Interviewer: The target is a 2Fe-2S ferredoxin from Oscillatoriophycideae.

Target sequence: MDKQRRSVMICQHSACKIEGAAKVFLAFHLANLPPDVVIMSTGCQGQCSSGPTVRILPEETWYCRVKPQDVTLIVEQHLRGGQPVKEKLHPRIHLYG

Starting minibinder: SPRRAVKAILRIMKREARKNGKEEVFDEFMEQFQLVLDDVEDEPELVARVVKKYFRKNGIEFDEDEVEAALNA

Structure prediction before any mutation:
Amino acid sequence: MDKQRRSVMICQHSACKIEGAAKVFLAFHLANLPPDVVIMSTGCQGQCSSGPTVRILPEETWYCRVKPQDVTLIVEQHLRGGQPVKEKLHPRIHLYG
Amino acid sequence: SPRRAVKAILRIMKREARKNGKEEVFDEFMEQFQLVLDDVEDEPELVARVVKKYFRKNGIEFDEDEVEAALNA
């Protein structure tokens, strides 16, 4: 069974760019990524009011207000360690009640 | 100027990828990077670090000294 690659989708819509999404993109590229992770840029994903937004696929984890300094923690704790960074999770997407 | 340095770095790295038969790997990076380029074109040291790391990850050789010279252009 082939392993499915994971994608880090970083919104580069204008609202996210104003909040520093380009630096977040670069920080992910500089991080110690697992070999199965690819970094991608995307347009608006409907959550730019909480930008910069970062979406991990296929698991559908959404982070909001991501700053470049948050990237190392997301990579080490979540992508390598399997434990989402709760403080940065999108509060509405990851709350179903 | 910082913008000239960024352009020079990207030109060098495209040429190096072509010489190594891996221009497609560089083009895949640029598909994503071109969306952020306007926001970081005044950050040549950061751009150089990112592209160099991408090249090392993908096994693409490049002339470190030439990249350093471009940073100081």

Every structure here is computed, and every gain, loss or tie is an estimate rather than a measurement.

In the first round, does D39→P reduce the binder's predicted binding to the target?

Designer: Yes, it reduces it, so the starting design remains the template. D39, in the binder's second helix, forms a salt bridge with the target's K17 and rests against A22. Proline keeps only the A22 contact. Elsewhere, binder F29 loses target H29, and binder Q32 loses target M40 and a hydrogen bond to S41. Proline has neither a charge nor a backbone NH, so it probably disturbs the helix as well as breaking the salt bridge.

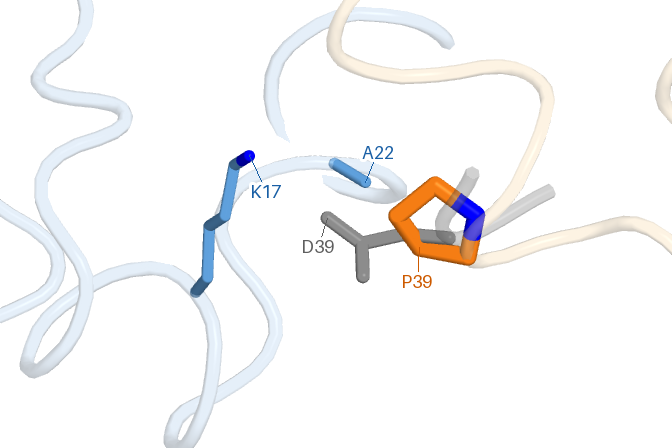
D39→P beside target K17 and A22, with the old side chain in gray, the new one in orange and target residues in blue. Each close-up shows one of several predicted models, with close polar atoms joined by dashes; the text goes by what most predictions agree on, which may be fewer bonds.

Interviewer: Would the K53→H variant outcompete the template for the target?

Designer: Plausibly not; they look evenly matched in the predictions. K53, in the binder's third helix, lies against target L30 and hydrogen-bonds to its backbone. The shorter histidine keeps the contact but loses the bond, which suggests that bond contributes little.

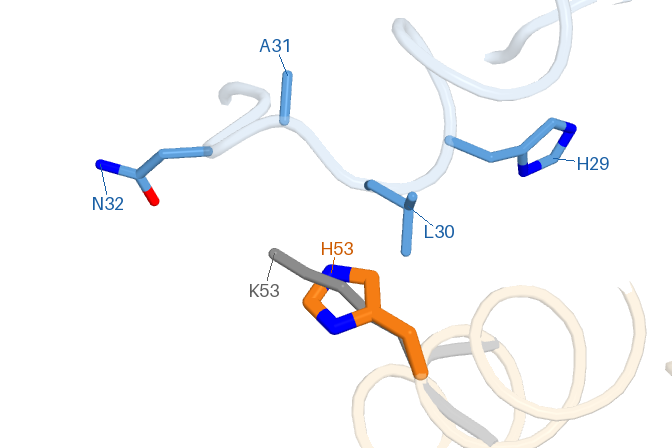
K53→H with target H29, L30, A31 and N32.

Interviewer: Is predicted binding better after K53→R, or not?

Designer: Not better; about the same. Arginine retains lysine's interactions with target L30 and also hydrogen-bonds to the backbone of A31. The extra bond brings no evident gain, so the template keeps lysine.

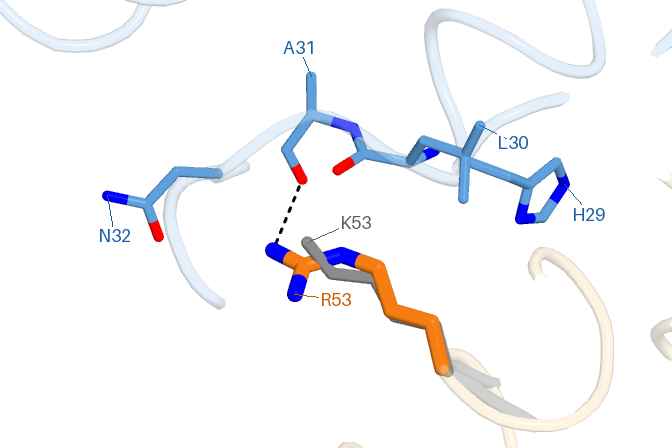
K53→R with target H29, L30, A31 and N32.

Interviewer: How does K57→R affect this binder compared with the template?

Designer: It is predicted to outperform it by a wide margin, and becomes the new template. Lysine at this third-helix position only grazes the target's L33 and V37. Arginine settles against L33 and hydrogen-bonds to the backbone of P34 and V37. Its broad guanidinium group can donate to several carbonyls at once, which probably anchors the helix to this stretch of the target. Binder D39 loses some contact with target K17, though their salt bridge survives.

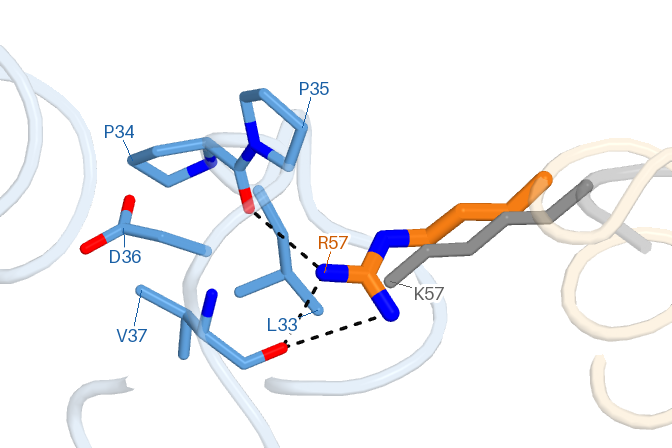
K57→R with target L33, P34, P35, D36 and V37.

Interviewer: Does F29→Y weaken binding?

Designer: Yes, the prediction is far weaker. F29, in the binder's second helix, sits against target H29. Tyrosine does too, but binder Y54, which also touches that histidine in the template, loses its contact. The added hydroxyl may crowd the rings or be awkward to bury. Phenylalanine stays.

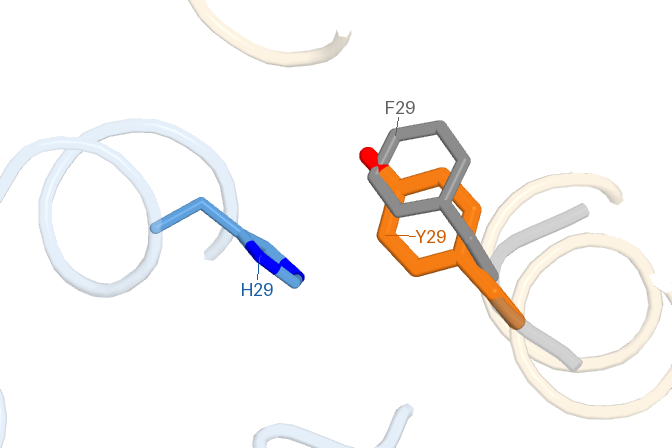
F29→Y beside target H29.

Interviewer: Does V50→A confer improved recognition of the target?

Designer: No; predicted recognition is essentially unaffected. From the binder's third helix, V50 touches L26, H29 and L30 on a target helix, while the smaller alanine reaches only L30. Meanwhile binder V40 gains contact with target A22, and binder E43 with target K23. A small resettling may offset the loss. The template keeps valine.

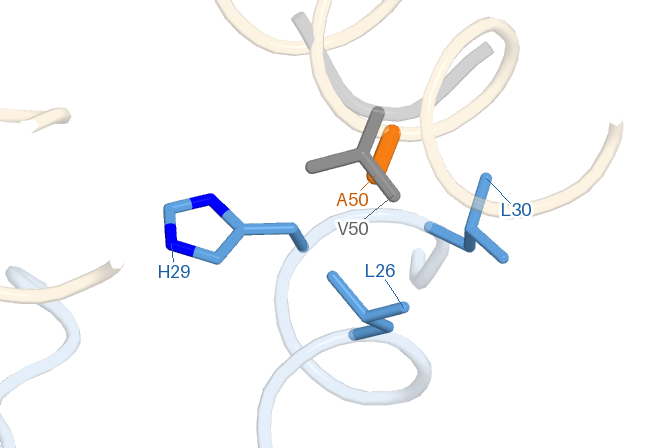
V50→A with target L26, H29 and L30.

Interviewer: Does Q32→L reduce binding to the target?

Designer: Yes, it is predicted to. Q32, in the binder's second helix, nestles against target F25 and M40 and hydrogen-bonds with S41, on a target strand. Leucine touches all these residues, but its side chain cannot hydrogen-bond, and the bonds to S41 disappear. Binder F33 also loses target F25, and binder R57 loses its bond to target P34. This spot seems to need a polar group, so the edit is dropped.

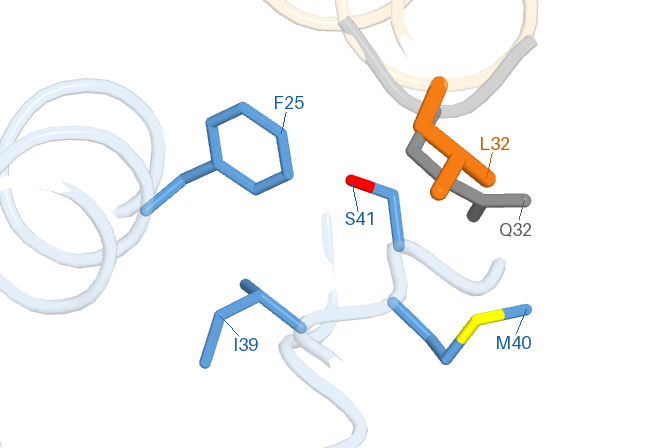
Q32→L with target F25, I39, M40 and S41.

Interviewer: Would the K53→Q variant outcompete the template?

Designer: Plausibly not; the predictions put them level. Glutamine gives up lysine's charge and its bond to the target's L30 backbone, and only brushes H29 and L30. Together with histidine and arginine, it suggests that binder position 53 is tolerant.

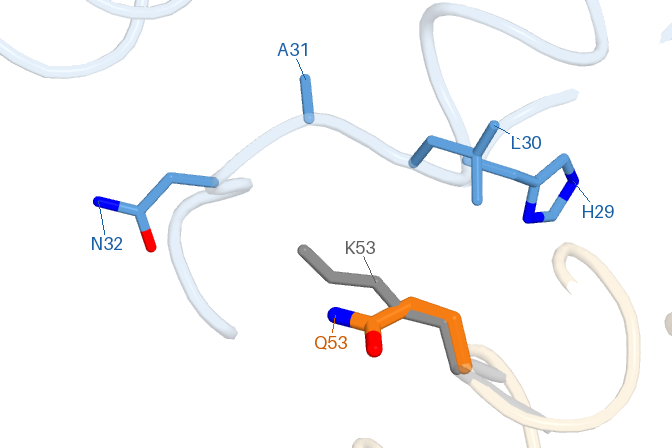
K53→Q with target H29, L30, A31 and N32.

Interviewer: Is binding better after E31→R, or not?

Designer: Not better; predicted binding is about unchanged. Position 31 is in the binder's second helix, but neither side chain makes lasting contact with the target, which probably explains why reversing the charge matters so little. Binder K53 gains a bond to the backbone of target A31, again without evident benefit. The template stays.

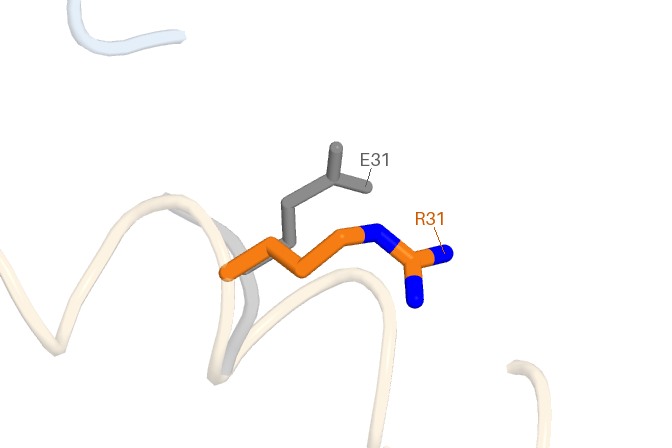
E31→R, with no target residue near enough to draw.

Interviewer: Evaluate Q32→N against the template.

Designer: It probably outperforms it, with a clear predicted gain, and is carried forward alongside R57. Asparagine keeps glutamine's contacts with target F25 and M40 and its hydrogen bonds with S41, so the contacts alone don't explain the improvement. Perhaps the shorter side chain gives up less flexibility while presenting the same amide, the group that leucine lacks.

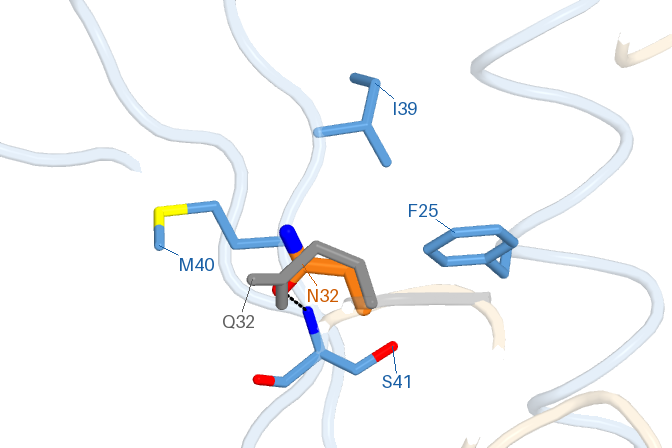
Q32→N with target F25, I39, M40 and S41.

Interviewer: Does E68→R weaken binding?

Designer: No, binding looks unaffected in the prediction. This position is in the binder's fourth helix, where neither glutamate nor arginine holds any contact with the target. The edit is not kept.

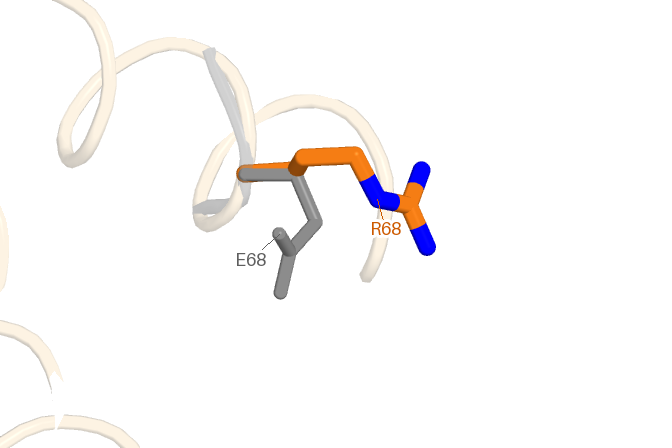
E68→R, with no target residue close enough to show.

Interviewer: Does D63→S improve recognition of the target?

Designer: No; computed recognition stays about level, and so the template is unchanged. D63 lies in a binder loop outside the interface. Serine removes its negative charge but is no more engaged with the target.

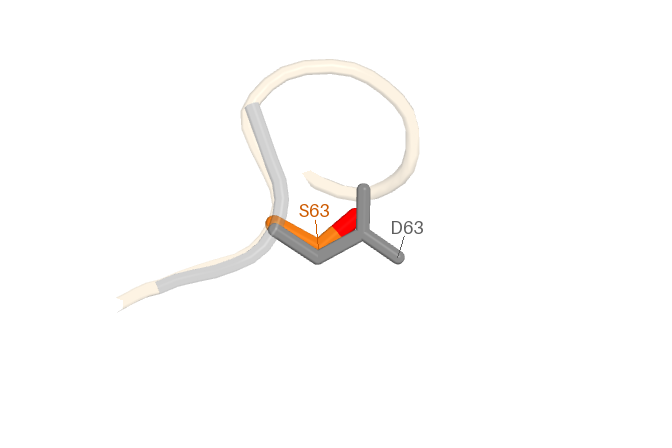
D63→S, with no target residue within drawing range.

Interviewer: Does E43→V reduce binding?

Designer: No, predicted binding holds. E43, in the loop between the binder's second and third helices, forms a salt bridge with target K23. Valine hardly reaches that lysine, and binder F33 also loses contact with target L26. The salt bridge may be worth little because water competes for both charges. With nothing gained, glutamate stays.

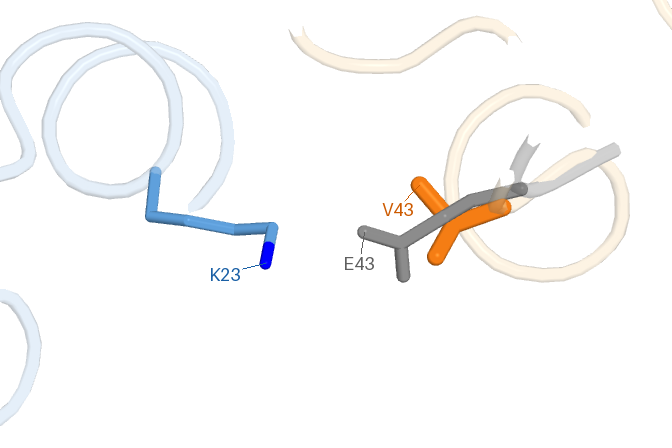
E43→V beside target K23.

Interviewer: Would the Y54→R variant outcompete the template?

Designer: No, it is predicted to lose badly. Y54, in the binder's third helix, rests against target H29, and arginine makes only glancing contact there. A flexible, charged side chain is probably a poor substitute for a ring that fits against the histidine.

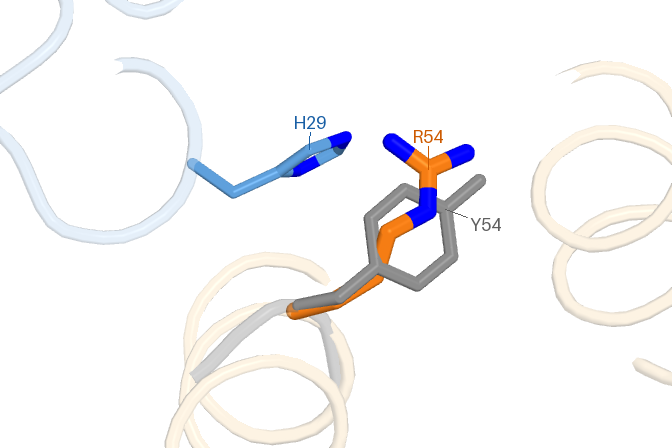
Y54→R beside target H29.

Interviewer: With asparagine now at binder position 32, is binding better after F29→Y, or not?

Designer: Not. The prediction is again far worse. Tyrosine keeps phenylalanine's contact with target H29, and binder Y54 again loses its own. This time binder R57 also loses its bond to the backbone of target P34. The same Y54 loss in both templates strengthens the inference that the hydroxyl upsets the arrangement around the histidine.

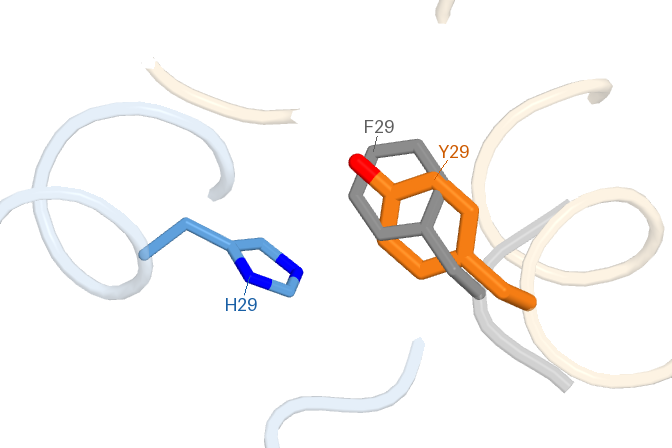
F29→Y in the N32 template, beside target H29.

Interviewer: How does Y54→W compare with the template?

Designer: It probably underperforms it, though the predicted drop is smaller than with arginine. Tryptophan largely loses tyrosine's contact with target H29. Aromatic character may soften the loss, but the bulkier double ring apparently cannot sit as tyrosine does. Y54 stays.

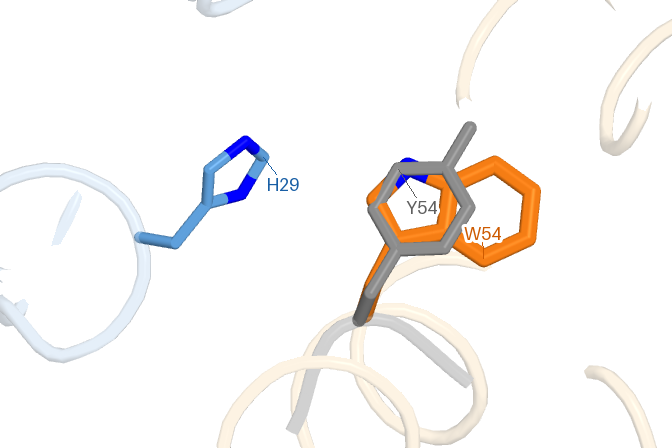
Y54→W beside target H29.

Interviewer: Does V50→A weaken binding in the present template?

Designer: No, predicted binding looks unaffected, as before. Alanine gives up valine's contacts with target L26 and H29 and keeps L30, while binder E43 again gains contact with target K23. Valine's extra bulk seems dispensable, but removing it offers no advantage, so it remains.

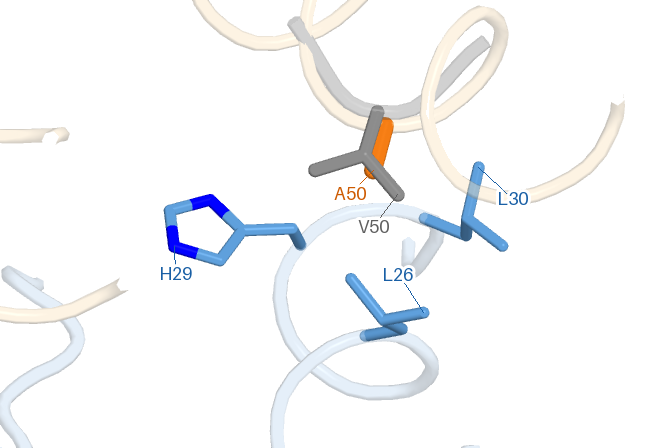
V50→A in the N32 template, with target L26, H29 and L30.

Interviewer: Which design comes out best overall?

Designer: The one carrying Q32→N + K57→R. It is predicted to bind far better than the starting design, and its interface is modelled with confidence.

Its sequence is: SPRRAVKAILRIMKREARKNGKEEVFDEFMENFQLVLDDVEDEPELVARVVKKYFRRNGIEFDEDEVEAALNA

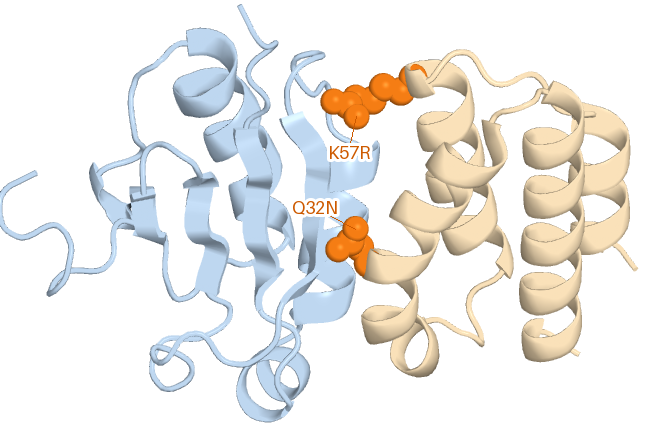
The whole final complex, with the target in pale blue, the binder in pale orange and the side chains that differ from the start as orange spheres.

Interviewer: What does this target want from a binder?

Designer: The predictions favor a pair of helices covering the target's F25, L26, H29 and L30, with hydrogen bonds to the neighboring backbone. At binder position 57 they favor arginine, which reaches the backbone of target P34 and V37. At position 32 they favor an amide that bonds with target S41, preferably asparagine. Around target H29 they favor the binder's F29 and Y54, where every replacement tried lowers predicted binding.

Binder F33, L35, V36, V40 and L46 supply the surrounding hydrophobic surface, R49 leans on target L30, and E28 pairs with target R5. None of these is edited, so their importance rests on the modelled contacts alone. Binder D39 pairs with target K17, but proline, its only replacement, cannot separate the value of the charge from that of an intact helix.

The predictions argue against proline at binder position 39, leucine at 32, tyrosine at 29, and arginine or tryptophan at 54. Binder positions 43, 50 and 53 tolerate the edits tried even when contacts are lost, and changing the charge away from the interface, at 31, 63 or 68, brings no predicted benefit.